# Antibody variants against ribosomal protein eL31

The target was large ribosomal subunit protein eL31 from unclassified Euryarchaeota: MAEQEEERIMIVPLRAAWAASRTDRTPRAIKAIREHVKQHLKPDRIFIDDVLNEFLWKRGREHPPRRIRIKAIKFEDGSAVVSLPED

The starting antibody Fv, numbered sequentially along its heavy (H:) and light (L:) chains, was: VH: QVQLVQSGAEVKKPGASVKVSCKASGYTYKHETSNWVRQAPGQGLEWMGEIFNNSGETYYDEKFQGRVTMTRDTSISTAYMELSRLRSDDTAVYYCARVFFGRGGSAAYWGQGTTVTVSS VL: DIQMTQSPSFLSASVGDRVTITCRASQSIGDSLAWYQQKPEKAPKRLIYKASRLDSGVPSRFSGSGSGTEFTLTISSLQPEDFATYYCQQLKSYPQTFGQGTKLEIK

In silico complex, binder last:
């Protein structure tokens, strides 16, 4: 594994997703998370892990959360992994 | 060690479809994508698209949009690329490659290639 | 789309020579660039990622440098097994385009 360079916990507003057509909401929420992480950590590539993906999809395509708390880890190779924080 | 084994060579007629498989053997990393890259005879490498193995999220080069479908079956560690409405200029070797996030971020492991020949 | 242009397209050199292959991006890609070696009838092999990071098992005579739009791959002392075609690939944005390749022949 590449060395971890930076870790952040962020709250991402997903309002833009709710402006999309109903069947596009959850995909748009995923894009909003990617854009937020890209803006704040500036990784090259972003992977959303299984637990976060399942959480975003558990209410189907039309009912993502309105905001979400995430953990993003950026590695020295420029890649980032995004997950749910442990509480 | 991860090894990627692709399905065998295919001969197709124009207008047909081809579906190439790419099975990973060994342990699968948690954060990975499958990339598909092709190479026409005597030509360079051409990136076709990427699928996130966990979510099924896909990104395609626009020139293949509408003709390419990338899928995967995580239970057997296998990625698939299907190209429809084949033309003679789709004749190429098709490679799958695995990208592991946190392990370089670009394609470190490649399949052996699958030759697809499209001729009338 | 970001276009990647390699130069030269063809290079002939002797064992022991220092060779340099360049790759130019049509817009800035930071350091999001990989280099690959491909021998005839074989799959590509990654040499370098993140512009300058040497992949595991790659001989130290290979090195990469550059950022933004200009990148180089250097082989400090050419060996017979280095006869191959070399490709750069940008990973900054989709589609993740390759350069057209540089064929390196041993004199």
């Amino acid at each position: 594994m590449a060395e971890q360079e930076e870790e952040r916990i962020m709250i991402v507003p997903l309002r833009a997703a709710w402006a999309a057509s109903r069947t596009d909401r959850t995909p748009r929420a995923i894009k909003a998370i990617r854009e937020h992480v890209k803006q704040h950590l500036k990784p090259d590539r972003i992977f959303i892990d299984d637990v976060l993906n399942e959480f975003l999809w558990k209410r189907g395509r039309e009912h993502p959360p309105r905001r979400i708390r995430i953990k993003a880890i950026k590695f020295e190779d420029g890649s980032a992994v995004v997950s749910l924080p442990e509480d | 060690q991860v090894q990627l084994v692709q399905s065998g060579a295919e001969v197709k007629k124009p207008g047909a479809s081809v579906k190439v498989s790419c099975k990973a053997s060994g342990y699968t990393y948690k954060h990975e994508t499958s990339n598909w890259v092709r190479q026409a005879p005597g030509q360079g490498l051409e990136w076709m698209g990427e699928i996130f193995n966990n979510s099924g999220e896909t990104y395609y080069d626009e020139k293949f949009q509408g003709r390419v479908t990338m899928t995967r079956d995580t239970s057997i560690s296998t990625a698939y690329m299907e190209l429809s409405r084949l033309r003679s200029d789709d004749t190429a070797v098709y490679y799958c490659a695995r990208v592991f996030f946190g392990r370089g971020g670009s394609a470190a492991y490649w399949g052996q290639g699958t030759t697809v020949t499209v001729s009338s | 789309d970001i276009q990647m242009t390699q130069s030269p397209s063809f290079l002939s050199a002797s064992v022991g020579d220092r060779v340099t292959i360049t790759c130019r991006a049509s817009q800035s890609i930071g350091d999001s660039l990989a280099w690959y070696q491909q021998k005839p009838e074989k799959a590509p092999k990654r040499l370098i990622y993140k512009a300058s990071r040497l992949d595991s098992g790659v001989p130290s005579r290979f090195s990469g440098s550059g950022s933004g739009t200009e990148f180089t791959l250097t082989i400090s002392s050419l060996q017979p097994e280095d006869f191959a075609t070399y490709y750069c690939q940008q990973l900054k944005s989709y589609p993740q385009t390759f350069g057209q390749g540089t064929k390196l022949e041993i004199k």

Every structure and every effect on binding described here was a computer prediction, not a measurement.

1. The first variant changed H:Gly102 to Tyr and L:Leu91 to Asp. The glycine backbone had hydrogen-bonded to target Ala2 and Ser79, while the leucine grazed target Asp44 and Arg45. Computed binding went down sharply from the starting parent sequence, and no reliable pose emerged. Crowding at H:102 or repulsion from target Asp44 could have been responsible.

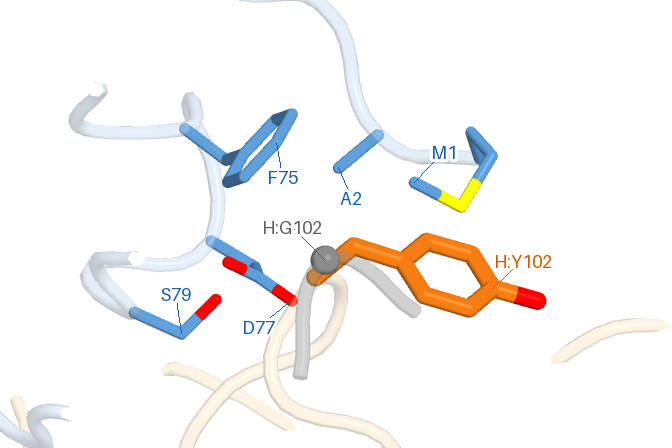
H:Gly102 to Tyr is overlaid on the parent's pose, with the old residue gray, the new one orange and target residues, including Ala2, Asp77 and Ser79, blue. Each close-up shows one of several predicted models, with close polar atoms joined by dashes; the description keeps to bonds found in a majority of the models.

2. H:Phe101 to Trp enlarged a ring that lay against target Arg45, Ile46, Phe47 and Ser79. The variant ranked lower than the parent sequence. Its placement on the target was uncertain, but the double ring may have been too bulky for the space.

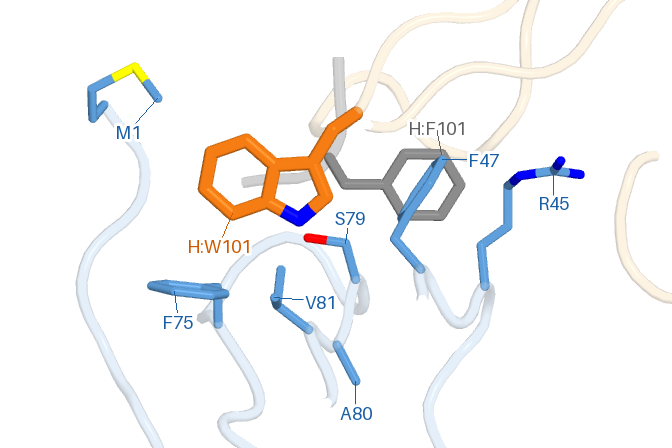
H:Phe101 to Trp is shown with target Arg45, Phe47, Phe75 and Ser79.

3. L:Ser32 to Tyr replaced a small residue that hydrogen-bonded to target Asp44. The edit was predicted to diminish binding and gave no dependable structure. Tyrosine also has a hydroxyl, but probably held it too far out to make the same bond.

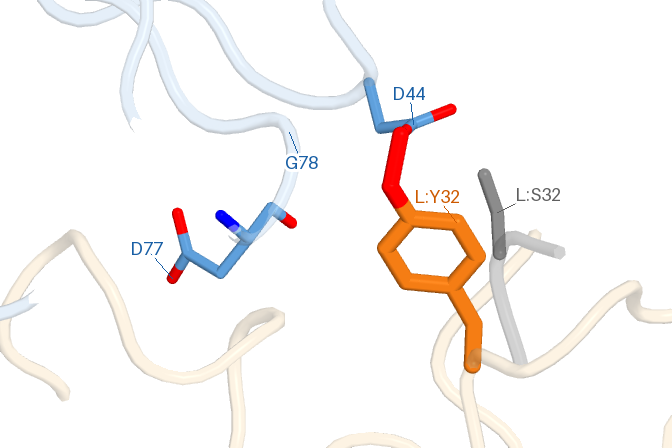
L:Ser32 to Tyr appears beside target Asp44, Asp77 and Gly78.

4. H:Thr33 to Leu came with H:Phe101 to Leu. The threonine had only brushed target Arg45 and Phe47, whereas the phenylalanine rested on both and on Ile46 and Ser79. This variant ranked higher and became the parent sequence. In a shifted pose, both leucines packed against target Phe47, and H:Leu101 also reached Phe75. H:Asn54 moved its hydrogen bond from the backbone of target Ile48 to that of Asp50. Leucines plausibly suited this aromatic patch, though the comparison could not divide the credit.

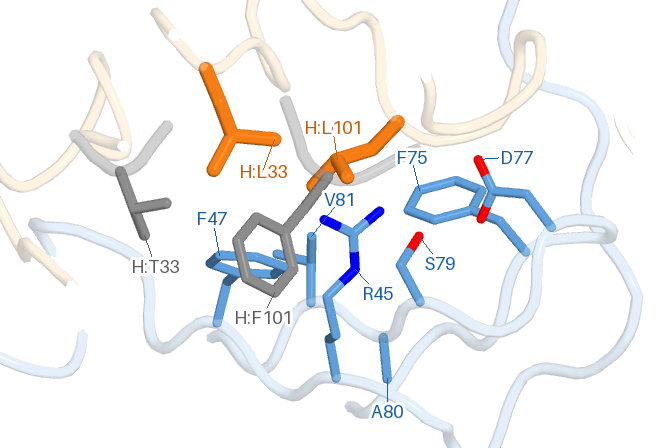
H:Phe101 to Leu and H:Thr33 to Leu are shown with target Arg45, Phe47 and Phe75.

5. H:Leu101 to Asn and L:Ser32 to Lys altered, respectively, the contact with target Phe47 and Phe75 and the hydrogen bond to target Asp44. The pair ranked far lower, with no trustworthy pose. Asparagine is close to leucine in size but polar, so it may have matched the rings poorly. Lysine, despite its complementary charge, may have been too long.

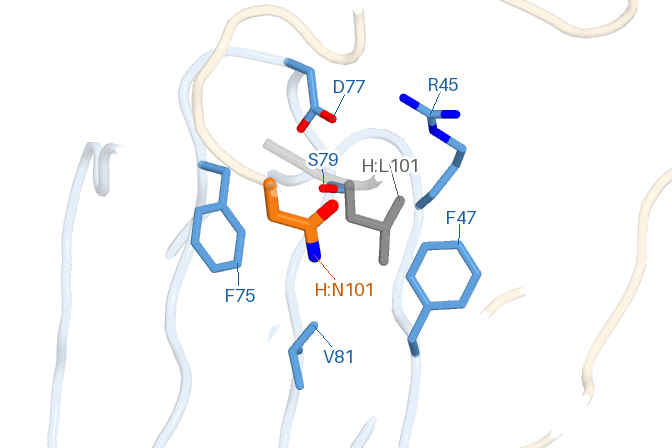
H:Leu101 to Asn is drawn among target Phe47, Phe75 and Val81.

6. The next edits were H:Tyr29 to Phe and H:Gly102 to Ser. The tyrosine had no consistent target contact, and the glycine lightly touched target Glu3, Phe75 and Asp77. Computed binding fell steeply, and the complex could not be modelled with confidence. Such sparse contacts did not explain the loss, although either edit might have changed a loop's shape.

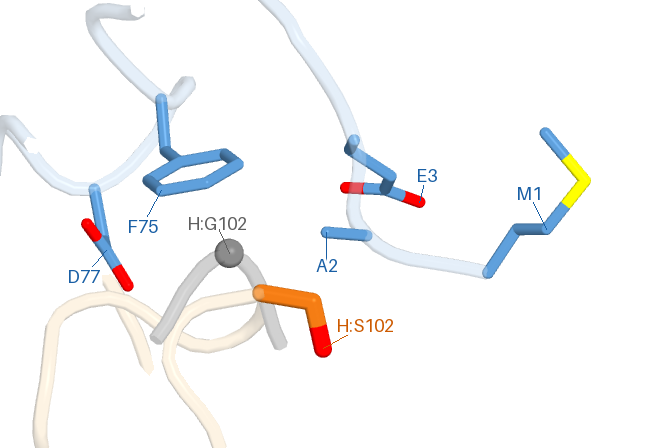
H:Gly102 to Ser is overlaid on the parent's pose near target Glu3, Phe75 and Asp77.

7. H:Phe52 to Leu removed a ring that packed against target Phe47. This single edit was predicted to diminish binding greatly. No reliable pose was available to inspect, but a broad, flat ring probably covered the target's phenylalanine in a way that a branched side chain could not.

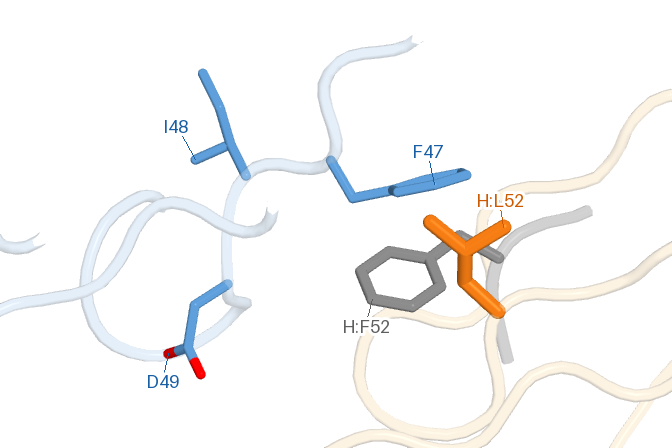
H:Phe52 to Leu appears with target Phe47, Ile48 and Asp49.

8. H:Leu101 to Phe was paired with L:Lys50 to His. The leucine had touched target Phe47 and Phe75, while the lysine bonded to the backbone of target Glu76 and lay against Asp77. The variant ranked lower. Phenylalanine kept both aromatic partners and added target Ser79 and Val81, and histidine engaged Glu76 and Asp77, while L:Arg53 stopped packing against Glu76. The contacts offered no clear cause, showing that touching more residues need not improve a prediction.

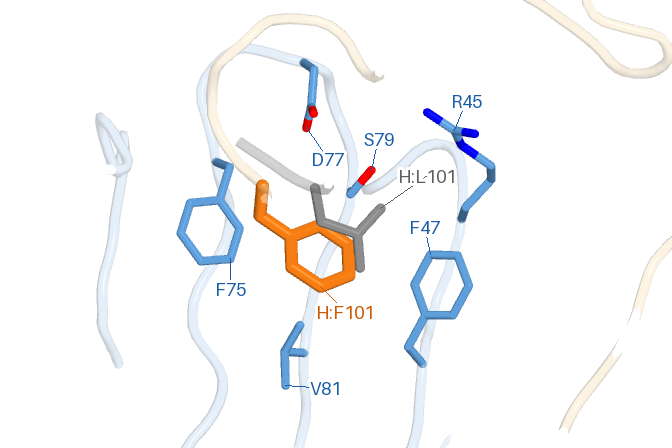
H:Leu101 to Phe is shown with target Phe47, Phe75, Ser79 and Val81.

9. H:Arg103 to Ile changed a residue with no stable partner on the target. Computed binding went up, and the edit joined the parent sequence. Isoleucine packed against target Met1 and Ala2, although the light chain lost some packing at target Glu76 and Asp77. A compact nonpolar side chain likely suited the target's first residues better than a flexible, charged one.

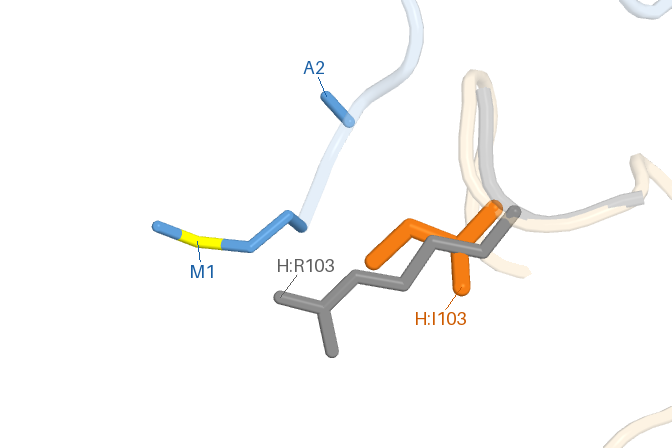
H:Arg103 to Ile is drawn beside target Met1 and Ala2.

10. H:Leu101 to Phe was then made alone, again replacing the contact with target Phe47 and Phe75. It ranked far below the parent sequence. The pose shifted, leaving the ring on target Phe75, Ser79 and Val81 but off Phe47. H:Asn54 lost its hold on target Asp50, while the light chain gained contacts with Glu76. The larger ring seemingly displaced the antibody, which supported leucine as the better fit here.

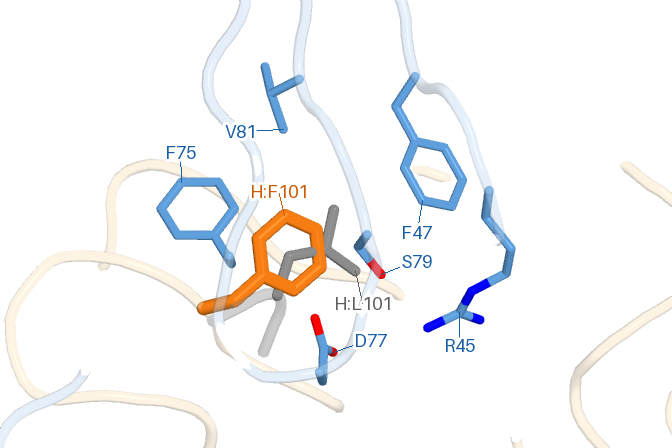
H:Leu101 to Phe appears among target Arg45, Phe47, Phe75 and Val81.

11. H:His31 to Tyr was combined with L:Gln96 to Leu. The histidine had rested on target Phe75 and Val81, and the glutamine scarcely reached target Arg45. Together they were predicted to boost binding, and both entered the parent sequence. Tyrosine hydrogen-bonded to target Asp49 and packed against it and Val81, leucine lay against Arg45, and H:Tyr59 gained contact with Phe47. The benefit could have come from the new hydrogen bond, from nonpolar packing along the arginine's stem, or from both.

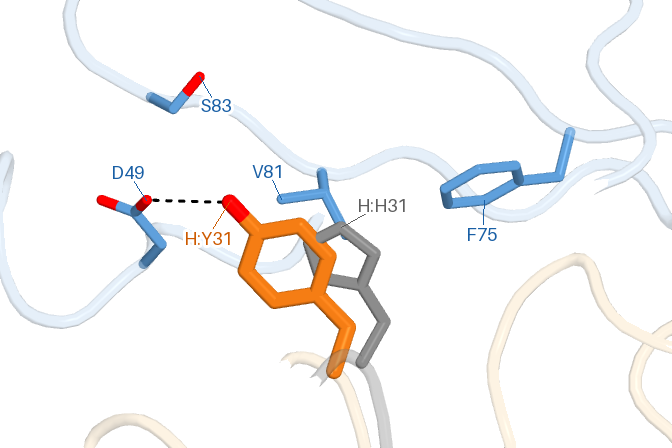
H:His31 to Tyr is shown with target Asp49, Phe75, Val81 and Ser83.

12. H:Gly102 to Tyr, this time alone, replaced a residue whose backbone hydrogen-bonded to that of target Glu3. Computed binding went down. The tyrosine lost that bond and merely grazed target Phe75, and neighbouring H:Leu101 came off target Phe47. Glycine's small size and backbone freedom probably let the loop make both contacts at once.

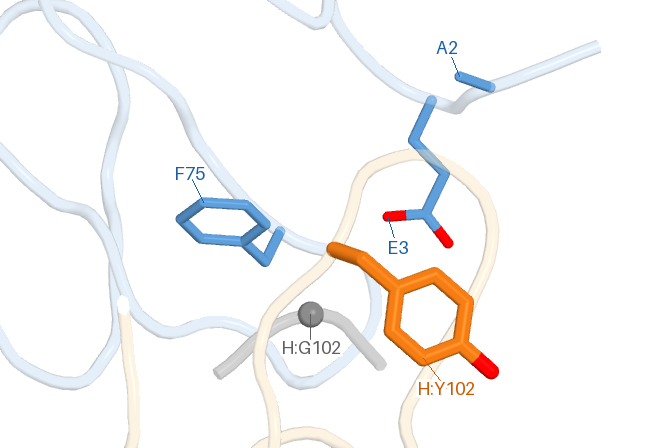
H:Gly102 to Tyr is drawn with target Ala2, Glu3 and Phe75.

13. L:Lys50 to Tyr and L:Lys92 to Leu replaced two lysines that formed salt bridges with target Asp44, the first also touching Asp77. The variant ranked far lower and could not be placed confidently. Removing both positive charges beside an acidic patch was the likely cause, though their separate shares remained unknown.

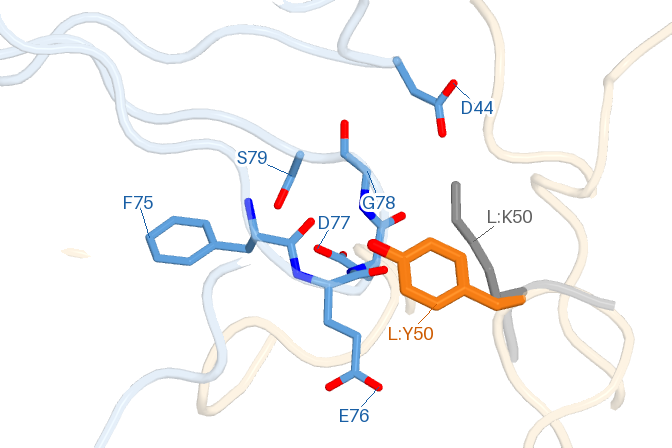
L:Lys50 to Tyr is overlaid on the parent's pose near target Asp44, Glu76 and Asp77.

14. H:Leu33 to Trp and H:Leu101 to Met changed the two leucines on target Phe47, the second of which also met Phe75. A large drop in computed binding followed. Tryptophan contacted target Phe47 and Val81, while methionine lay on Phe75 and Asp77, away from Phe47. The bulky ring, the longer and more flexible methionine, or both may have disturbed the fit around that residue.

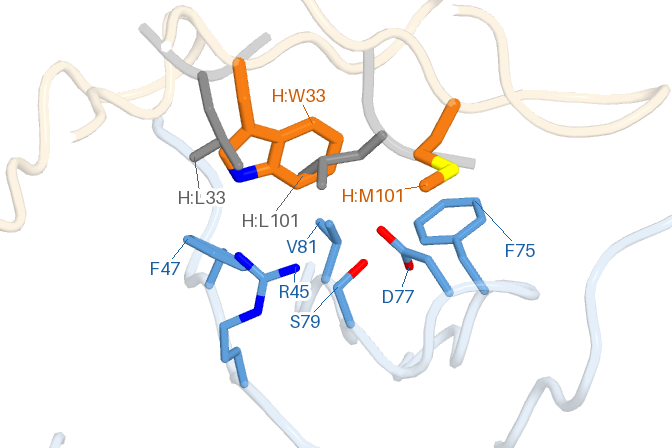
H:Leu101 to Met and H:Leu33 to Trp appear with target Phe47, Phe75, Asp77 and Val81.

15. H:Ser106 to Thr accompanied L:Leu91 to Asp. The serine had hydrogen-bonded to and packed against target Asp77, and the leucine skimmed target Asp44 and Arg45. The pair ranked lower. Threonine made no lasting contact, and the aspartate bonded to target Arg45 through its backbone without forming a salt bridge. The lost serine bond or an unpaired charge near target Asp44 could have accounted for the decline.

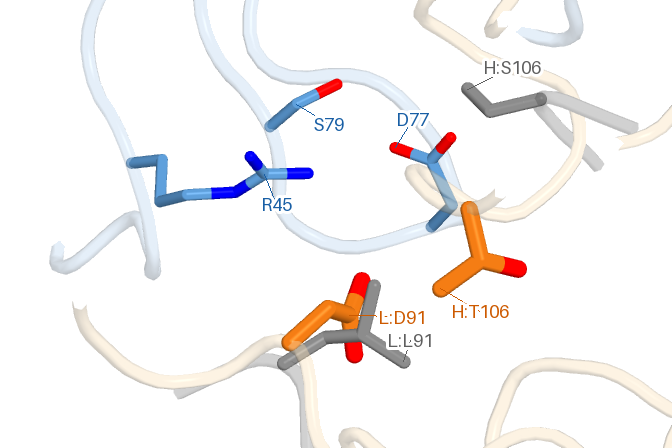
L:Leu91 to Asp and H:Ser106 to Thr are shown with target Arg45, Asp77 and Ser79.

16. H:Gly102 to Ser and L:Lys92 to Asn altered the backbone partner of target Glu3 and a salt-bridge partner of target Asp44. The edits were predicted to diminish binding. Both interactions gave way to glancing contacts, and H:Leu101 again left target Phe47. The resemblance to variant 12 suggested that even a small side chain at H:102 disturbed the loop, though the missing charge may also have mattered.

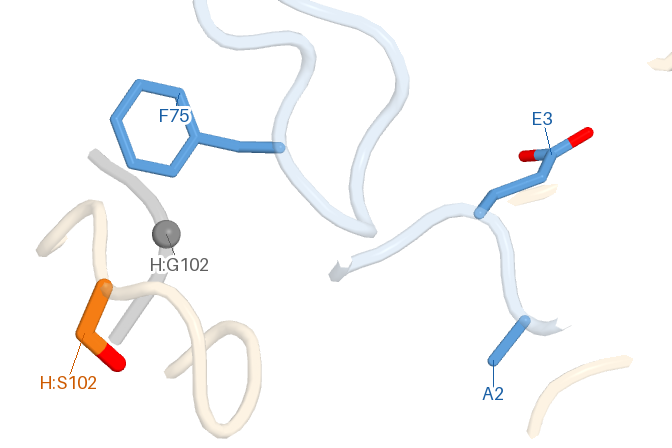
H:Gly102 to Ser is drawn beside target Ala2, Glu3 and Phe75.

17. H:Ile103 to Leu and L:Tyr94 to Trp exchanged residues lying against target Ala2 and Arg45, respectively. Computed binding stayed about level, so the parent sequence was retained. Leucine touched target Met1 and Ala2 and bonded through its backbone to Asp77. Tryptophan reached target Arg45 and Phe47, while H:Tyr31 lost its packing on Asp49. These sites may have tolerated similar side chains, or opposing effects may have cancelled.

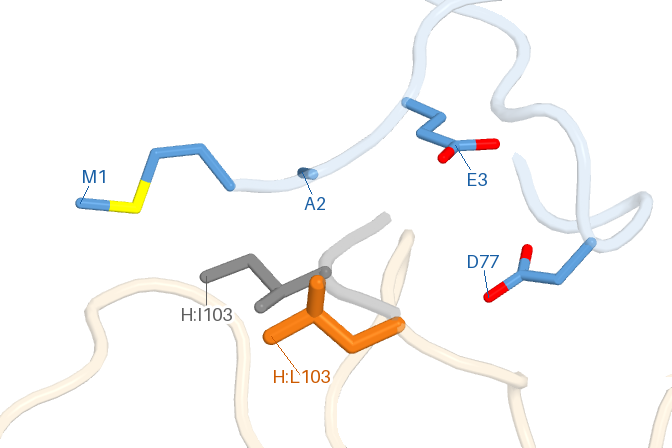
H:Ile103 to Leu appears with target Met1, Ala2, Glu3 and Asp77.

18. H:Ser106 to Phe was made with L:Arg53 to Asn. The serine had hydrogen-bonded to target Asp77, and the arginine held target Glu76 by a salt bridge and a bond to its backbone. This variant ranked lower. Phenylalanine lay against both acidic residues, asparagine only brushed target Met1 and Ala2, and H:Leu101 lost Phe47. Nonpolar contact was probably a poor substitute for polar bonds to this acidic loop.

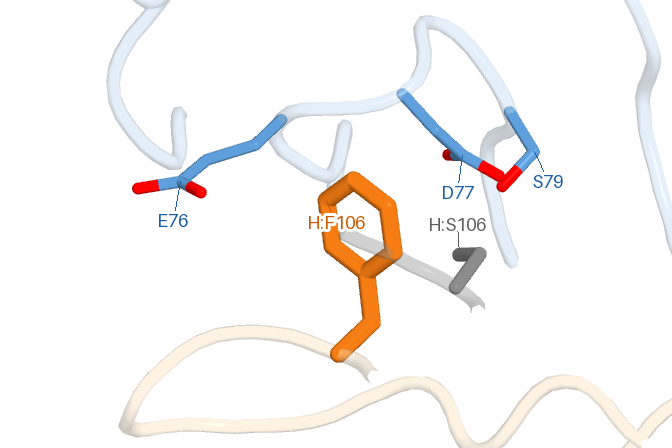
H:Ser106 to Phe is shown beside target Glu76, Asp77 and Ser79.

The best design overall was variant 11, which ranked far higher than the start and had a confidently predicted interface. It carried H:His31 to Tyr, H:Thr33 to Leu, H:Phe101 to Leu, H:Arg103 to Ile and L:Gln96 to Leu.

Its sequence was: VH: QVQLVQSGAEVKKPGASVKVSCKASGYTYKYELSNWVRQAPGQGLEWMGEIFNNSGETYYDEKFQGRVTMTRDTSISTAYMELSRLRSDDTAVYYCARVFLGIGGSAAYWGQGTTVTVSS VL: DIQMTQSPSFLSASVGDRVTITCRASQSIGDSLAWYQQKPEKAPKRLIYKASRLDSGVPSRFSGSGSGTEFTLTISSLQPEDFATYYCQQLKSYPLTFGQGTKLEIK

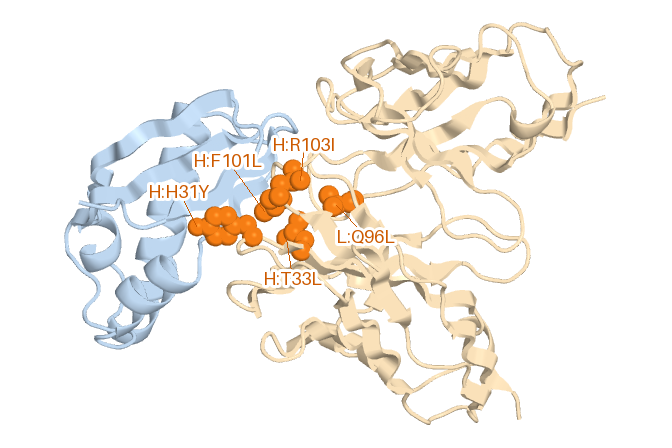
The whole final complex shows the target in pale blue and the antibody in pale orange, with side chains that differ from the start as orange spheres.

The predictions favored a closely fitted nonpolar cluster around target Phe47, made of H:Leu33, H:Phe52, H:Tyr59 and H:Leu101. Shape mattered within it: phenylalanine outranked leucine at H:52, whereas leucine outranked phenylalanine at H:101. They also favored glycine at H:102 and a branched nonpolar residue at H:103, facing the target's N-terminus. H:Tyr31 on target Asp49 and L:Leu96 on target Arg45 were supported only as a pair.

Around that cluster, the favored design matched the target's charges. L:Lys50, L:Lys92 and L:Ser32 met target Asp44, L:Arg53 met Glu76, and H:Ser106 met Asp77, although most of the evidence for these came from paired edits. H:Glu50 and H:Glu57 formed salt bridges with target Arg45 and Arg34, respectively, but were never varied.

For predicted binding, the changes to avoid were large rings at H:101, a side chain at H:102, loss of the ring at H:52, enlargement of the two hydrogen-bonding serines, and removal of positive charges facing the target's acidic loops.